# A minibinder against a Gfo/Idh/MocA-like protein

A phenylalanine near the target's N terminus is the landmark of this site, lying on a strand that the modelled binder pairs with and covers with a helix. The target is a Gfo/Idh/MocA-like oxidoreductase N-terminal domain-containing protein from Parablautia intestinalis, and the binder has 93 residues. All structures and binding outcomes here are computed; none is measured.

Target sequence: MEKRVFMKEIRLGTVGSDRTVQHILDKVKETPGIKLEAIYSKDAGKGHELAAAYGCNKVYTDMDWFLGDEEINTLYFAASAHPDYEQVKDVLLDGRNVILENSSCISPVQTKELLETAEESHLFLVMQYEGQDLVSLNANIECESA

Starting design: SSVYGSVLVIVPLKEPISPEEAEEVFDELEEFLEEAGYDGYDLRMIGILDDDGNAVTVNLSIPSRLDVEVPIEELLEVKEAIAEKAAELLGLN

Co-folded model of the target and the binder:
């Protein structure tokens, strides 16, 4: 199984409008090769505010239209998004990487199965847990202390 | 609390490096994980290439072992260890 792959760009779609989205987007704008492609928000006003702040021209309020956007190759689910097992599996099987801020709707057995699916598909899946940051975006400075 | 999990370390580079150089860094990181006692963590790399075919960002995905749940604290240790080692190997510290 190939452990090393190369690609031209990560094109990120975000789900949610809470503060965790702002945190990840602040990091993304500093990172070469990662682009904010689209924003999904149930609240159109908040979605358009995020889009203006981070320079994105795609705001969706319909999840089916958002997931149908083939330019998105990586999904970030904000803390308020709460995707279930089937939603995450479908995204992975569509060839999209996944970062979850909250996995409360996914059991440990389901998590193991999703991680296996991501590995078989040459994708990454990261599940954040409350108060923990399993993603590091600070390569040009020392690692976070403590 | 123990979980099945993974960590992601995204490493933007100060200067582009060749895919071969990125693969050499990957090999050294893989050896580092084994020597540090994190056998069972399966390092993966997604390199992001510029128009000249050189890597400008290296994404390191490290799923935990899947035969048993691991403490969240261990995932955080692996994240920090890989971030530090990658920064050292890539001249970013």

That phenylalanine is target F6. Binder strand 2 pairs with the stretch around it, while binder strand 1 pairs with target L134 and S136. Each variant is compared with the working design, the best one up to that point.

## Strand 1, helix 2 and the loop before strand 2

I10→L alters a residue of binder strand 1 that lies against target I34 and L137 and forms a backbone hydrogen bond with S136. The variant ranks worse. Leucine keeps I34 but turns toward target K27 and T31, giving up L137 and the backbone bond. Isoleucine branches at the β carbon and suits an extended backbone, so it probably holds the strand pairing better.

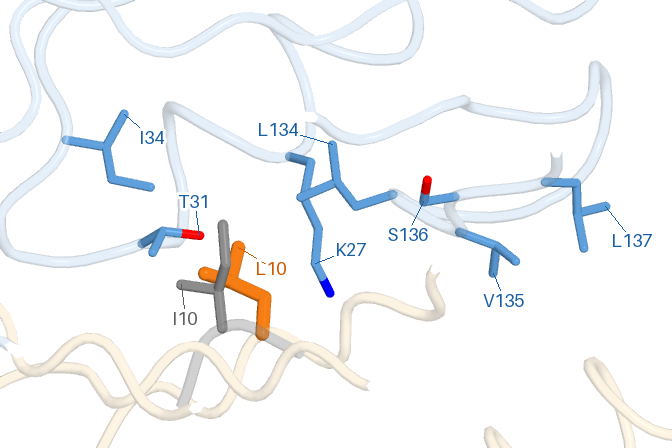
I10→L near target I34, S136 and L137, with the old side chain gray, the new one orange and target residues blue. Dashes in these pictures mark polar contacts in a single prediction; some don't hold up in repeat predictions, and the text doesn't count them.

In binder helix 2, E84→F replaces a glutamate that rests on target C143. Predicted affinity is about the same. Phenylalanine touches the same cysteine and finds no other partner, suggesting that there is little here for a ring to bury. Glutamate stays.

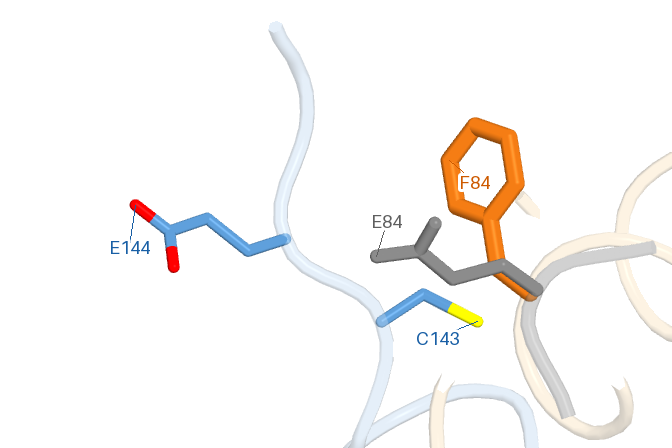
E84→F with target C143 and E144.

L75→M, in the same helix, changes a leucine in contact with target L134. Predicted affinity falls sharply. Methionine makes no lasting contact with the target, and binder R44 loses its hydrogen bond to the backbone of target E2. The flexible chain may fill this space less well than branched leucine, although the local loss seems small for so large a drop.

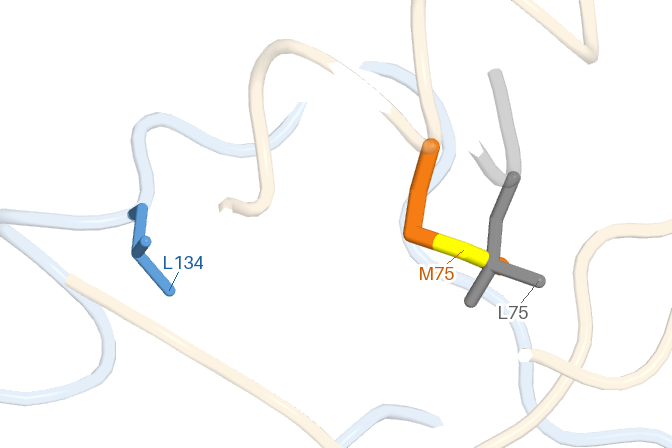
L75→M beside target L134.

L43→E puts a negative charge in the loop before binder strand 2, where leucine only grazes target K3. The ranking is essentially unchanged, and leucine is retained. Glutamate also only grazes K3, forming no salt bridge. Nearby, binder E30 gains a salt bridge with target R4 while binder F26 leaves K3, so gains and losses may cancel.

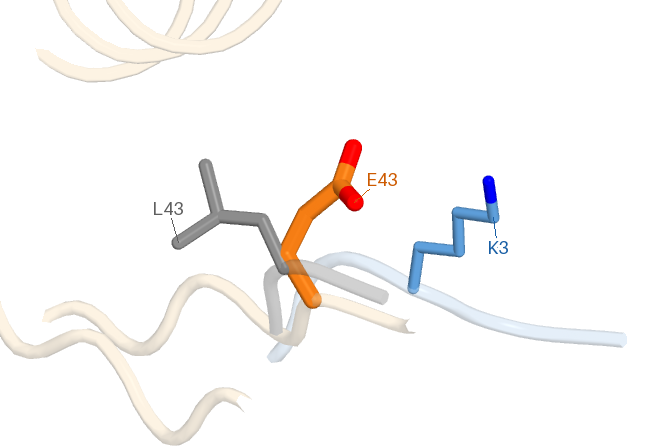
L43→E beside target K3.

V7→I adds a methyl group to a valine of binder strand 1 that sits against target L134. The calculation disfavors it. Isoleucine only brushes target V126 and L134, and the backbone hydrogen bond from binder Y4 to target Y129 disappears. Both side chains suit a strand, so the extra bulk is the likelier difficulty.

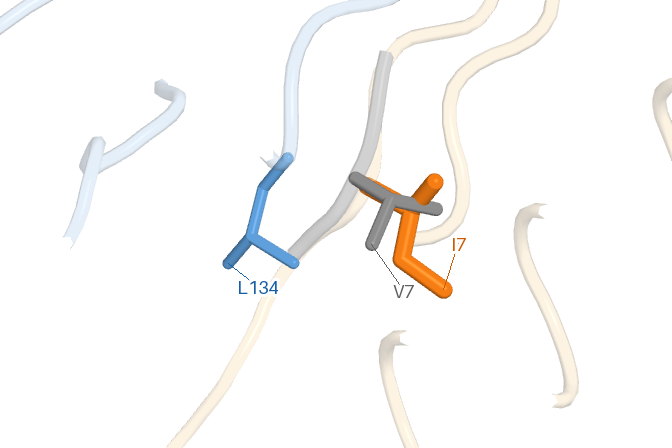
V7→I beside target L134.

## Loops and margins of the interface

K14→R exchanges positive side chains in a binder loop, where lysine lightly touches target N140. Predicted affinity hardly moves. Arginine finds no steady partner, and although binder I10 gains a backbone bond with target A139, this brings no evident benefit. Lysine remains.

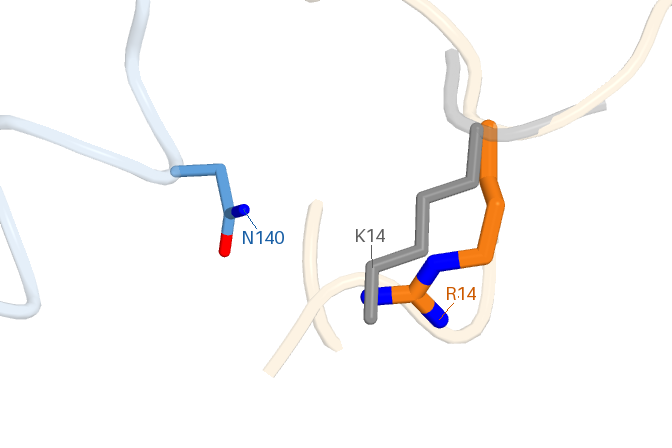
K14→R near target N140.

Near the binder's N terminus, V3→Y changes a loop valine that leans on target Y129. The variant ranks far worse. Tyrosine lies against target N140 and I141 instead, and the whole binder shifts. Binder Y4 loses its backbone bond to target Y129, and binder L8 loses both its pairing with target L134 and its contact with V135. The large ring probably cannot fit where valine sits, and the resulting pose sacrifices part of the strand pairing.

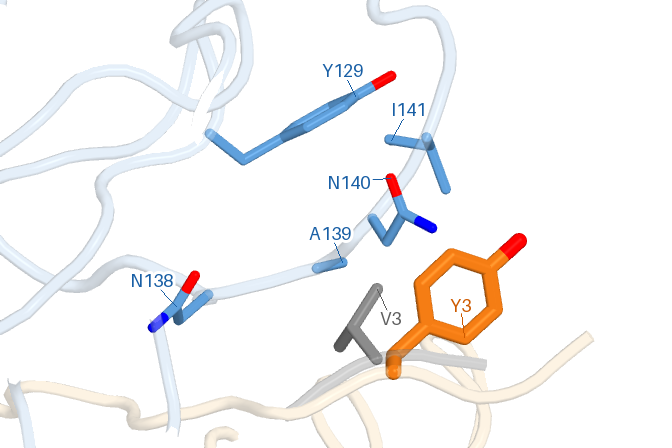
V3→Y with target Y129, N140 and I141.

V56→I lengthens a valine in binder strand 3 that has no persistent contact with the target. Predicted affinity rises. Isoleucine reaches target P32, whose ring offers a nonpolar surface. The added methyl group likely closes a small gap while preserving the branching that suits a strand. I56 enters the working design.

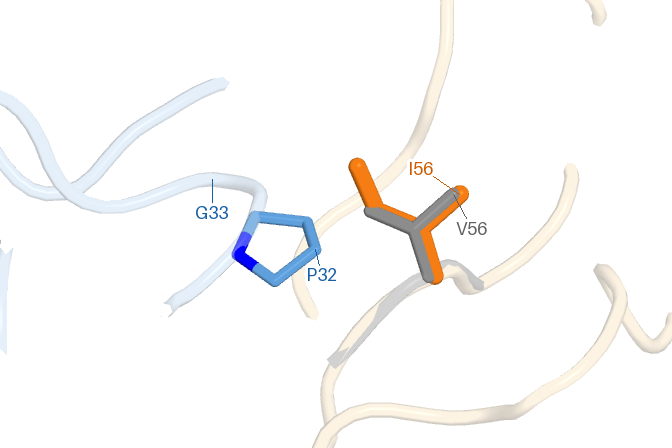
V56→I with target P32 and G33.

Farther along binder strand 3, P63→V replaces a proline resting on target E119. The two designs rank about equally, so proline is kept. Valine contacts target L115, a reasonable hydrophobic partner, but the salt bridge between binder D42 and target K3 is lost. These and smaller adjustments may offset one another.

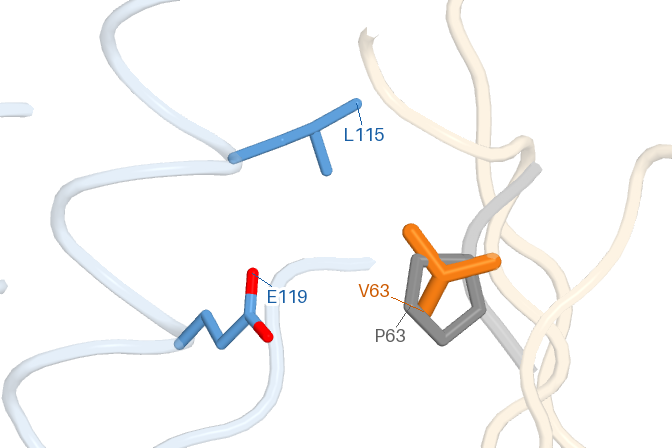
P63→V with target L115 and E119.

E30→D shortens an acidic side chain in binder helix 1 that forms a salt bridge with target K3. Predicted affinity stays level. Aspartate has no steady contact, presumably because it falls short of the lysine. This ion pair therefore seems to contribute little, as is common where water competes for both charges. The working design keeps E30.

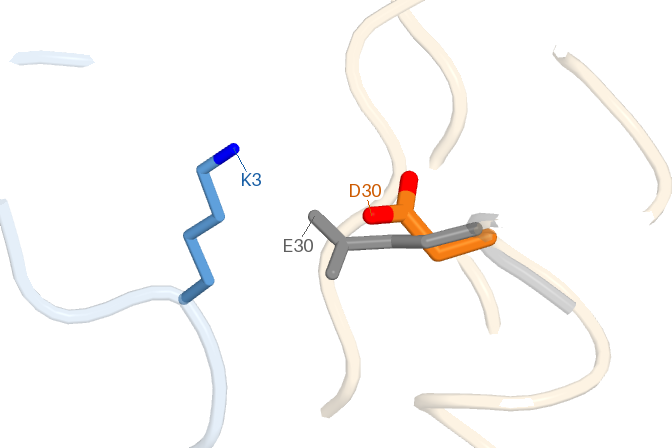
E30→D near target K3.

I72→V trims a residue of binder helix 2 that touches target Y129 and Q132. The calculation shows no clear preference, and isoleucine stays. Valine retains Y129 and lets go of Q132, which suggests that the contact with the polar glutamine is dispensable.

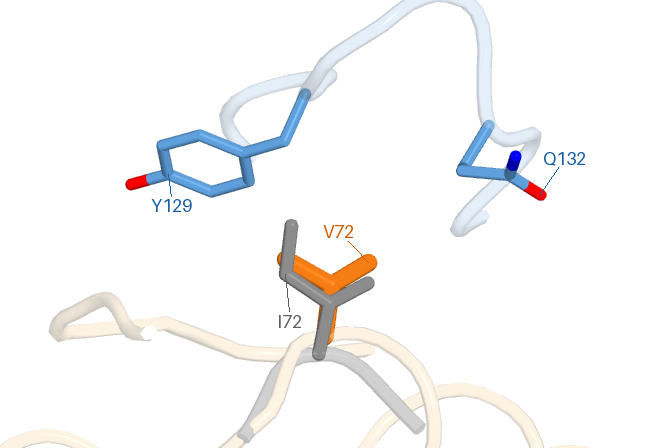
I72→V with target Y129 and Q132.

L43→Q places a neutral amide in the binder loop where leucine skims target K3. Predicted affinity decreases. Glutamine skims K3 just as lightly, while binder F26 loses that lysine and binder I10 loses a backbone bond with target N138. Since glutamate is tolerated here, polarity alone cannot be the cause. The distant backbone loss may matter, but the local contacts do not explain the difference.

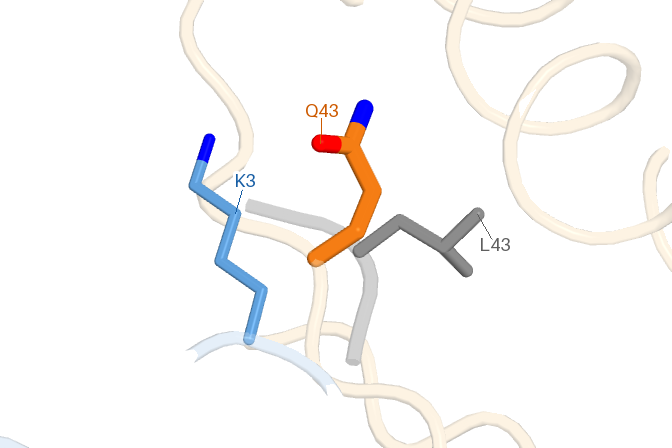
L43→Q beside target K3.

## The paired strands

I46→F introduces an aromatic ring into binder strand 2, where isoleucine packs against target V5, M7 and F124. This variant is favored by the calculation. Phenylalanine keeps those partners and extends to target H122 and L123. The ring probably fills a broad, mostly hydrophobic patch that isoleucine covers only partly. Elsewhere, binder I10 gains target V135 and binder T57 gains T31, while binder I72 and L75 lose Q132 and L134, respectively. F46 is carried forward alongside I56.

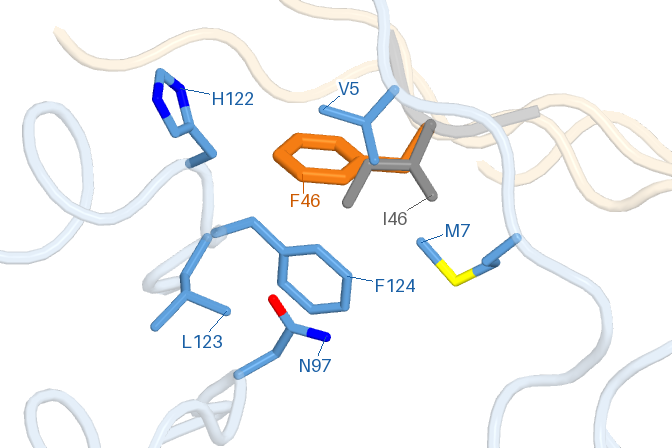
I46→F among target V5, M7, H122, L123 and F124.

V7→I is now made in the design carrying F46 and I56, where the binder's valine still contacts target L134. Predicted affinity is lower. This time isoleucine keeps the L134 contact, but farther along the strand binder I10 loses target V135, and binder P12 moves from target T31 and L137 to P32. The contacts differ between the two backgrounds, yet the shared outcome suggests that valine's size suits this position better.

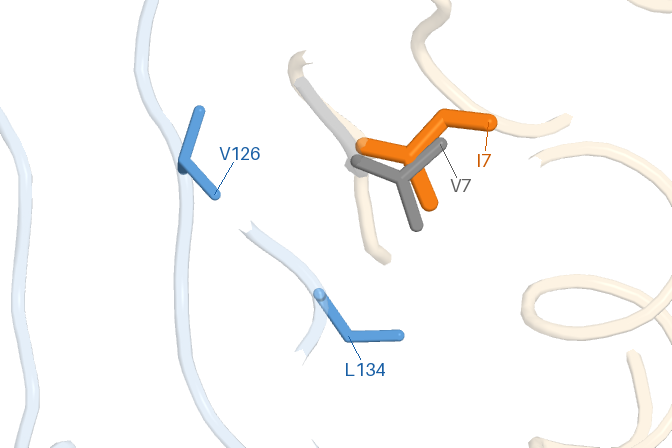
V7→I with target V126 and L134.

I48→L moves the branch point of a side chain in binder strand 2 that touches target I10 and G33. It ranks worse. Leucine keeps both partners and adds target M7 and E9, so a wider set of contacts does not ensure a better design. As at binder position 10, losing β branching may weaken the strand, although the contacts themselves give no clear reason.

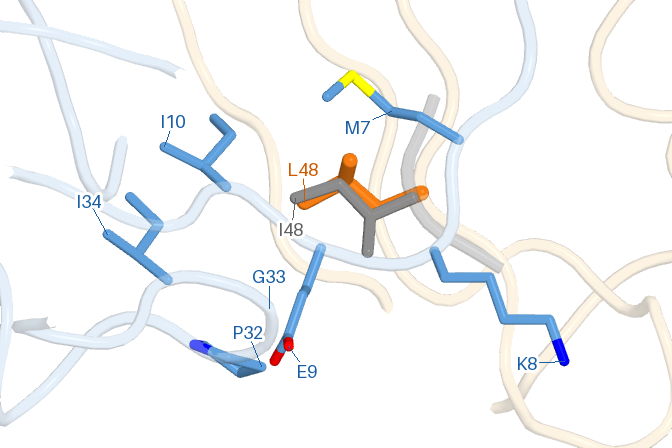
I48→L with target M7, E9, I10 and G33.

The next binder residue lies against target F6 and pairs through its backbone with M7; L49→E makes it acidic. Predicted affinity decreases steeply. Glutamate preserves the backbone bond and still touches F6, and it also reaches target K8, though without a salt bridge. The likely cost is replacing a hydrophobic cover for the ring with a carboxylate that prefers water and gains no compensating ion pair.

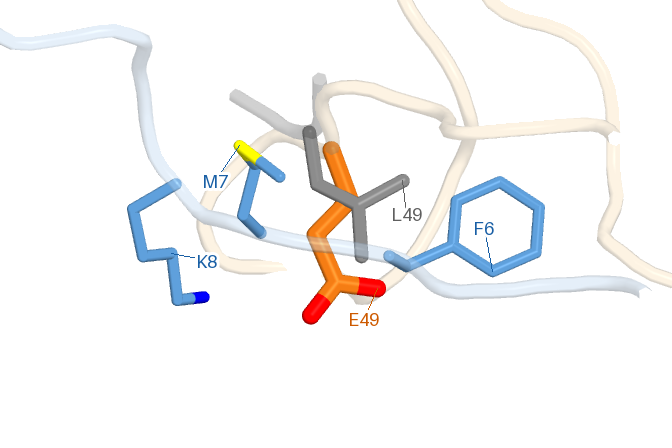
L49→E with target F6, M7 and K8.

## Helix 2, strand 3 and the binder's tail

L76→F enlarges a leucine in binder helix 2 that contacts target Q132 and L134. Predicted affinity is little changed, and leucine is retained. The ring keeps Q132 but exchanges L134 for Q128. Binder V7 also loses target L134, and binder Y4 its backbone bond to Y129. The larger side chain appears to redistribute the packing without improving it.

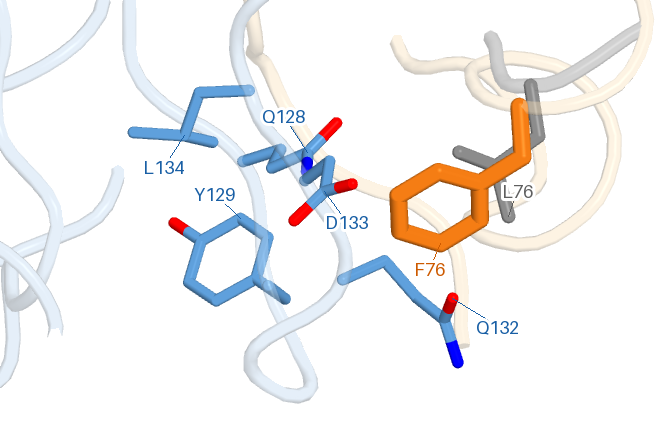
L76→F with target Q128, Q132 and L134.

In binder strand 3, S61→Y replaces a serine in slight contact with target F124. The variant ranks level with the working design. Tyrosine packs against target F124 and V126 and hydrogen-bonds to the backbone of L125, but binder Y4 loses its bond to target Y129. There is apparently room for a ring, though its gains may be spent on adjustments elsewhere. Serine stays.

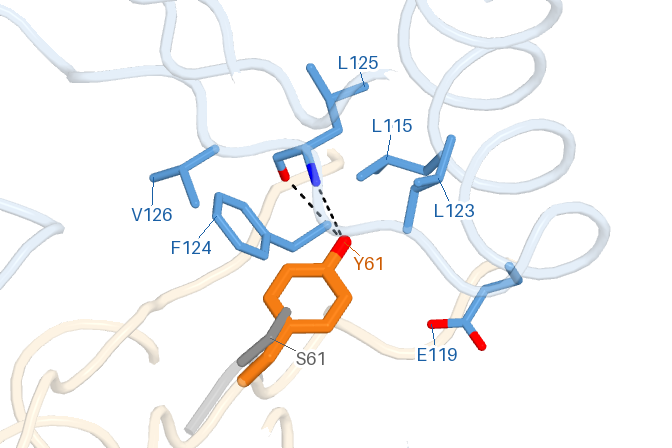
S61→Y with target F124, L125 and V126.

L92→F changes a leucine in the binder's C-terminal loop that just reaches target N138. Predicted affinity falls. Phenylalanine settles against target N140, a polar partner with little to offer a hydrophobic ring, which may account for the result. Binder I10 and V11 also lose their packing on target V135 and N138, but they do so with S61→Y too, at no net cost.

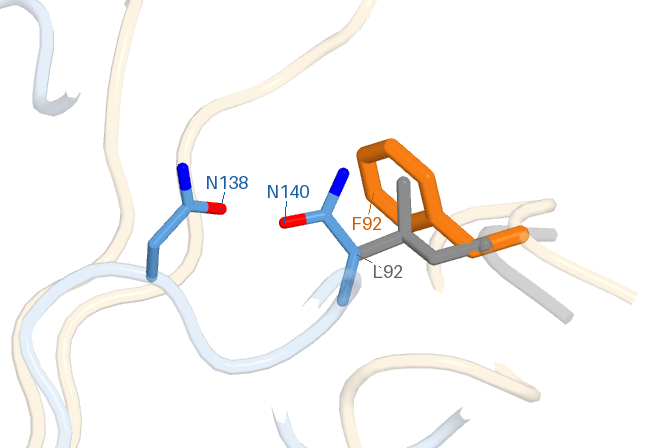
L92→F with target N138 and N140.

## The complex as a whole

The best design overall carries V56→I + I46→F. It ranks far better than the starting design, and its interface is predicted with confidence. Each change improves the ranking when introduced alone into the working design of its time.

Final design: SSVYGSVLVIVPLKEPISPEEAEEVFDELEEFLEEAGYDGYDLRMFGILDDDGNAITVNLSIPSRLDVEVPIEELLEVKEAIAEKAAELLGLN

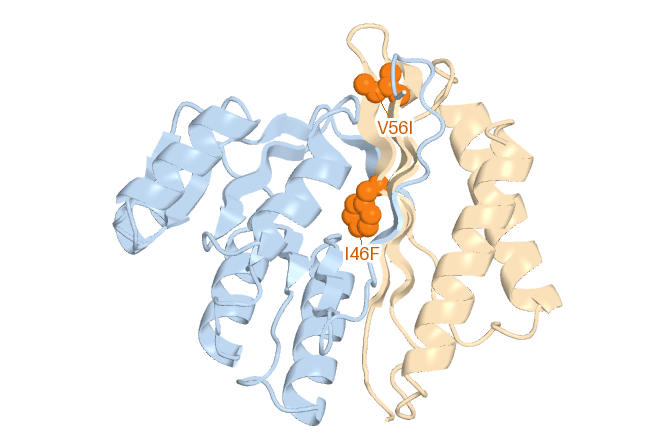
The whole final complex, with the target pale blue, the binder pale orange and the side chains that differ from the start as orange spheres.

## What this target wants from a binder

The predictions favor a binder that pairs backbones with two target segments, K3 to M7 and L134 to N138, and packs well-fitted hydrophobic side chains around them. Along binder strand 2, they favor phenylalanine at 46 for the patch around target V5, M7 and F124, isoleucine at 48, and leucine at 49 against target F6. Along strand 1, the preferred residues are β-branched: valine at 7 and isoleucine at 10. Isoleucine at binder position 56 reaches target P32, and a small valine at 3 suits target Y129. Leucine is preferred to methionine at binder position 75, even though it no longer contacts target L134 in the final model.

The calculation is largely indifferent to the changes tried at binder positions 14, 30, 61, 63, 72, 76 and 84. It most strongly disfavors a charge at 49, a large ring at 3 and methionine at 75. It also disfavors leucine at 10 or 48, isoleucine at 7, glutamine at 43 and phenylalanine at 92. Added bulk raises predicted affinity only where it extends onto nonpolar target surface and leaves the strand pairing intact, and even a good-looking new contact is no guarantee.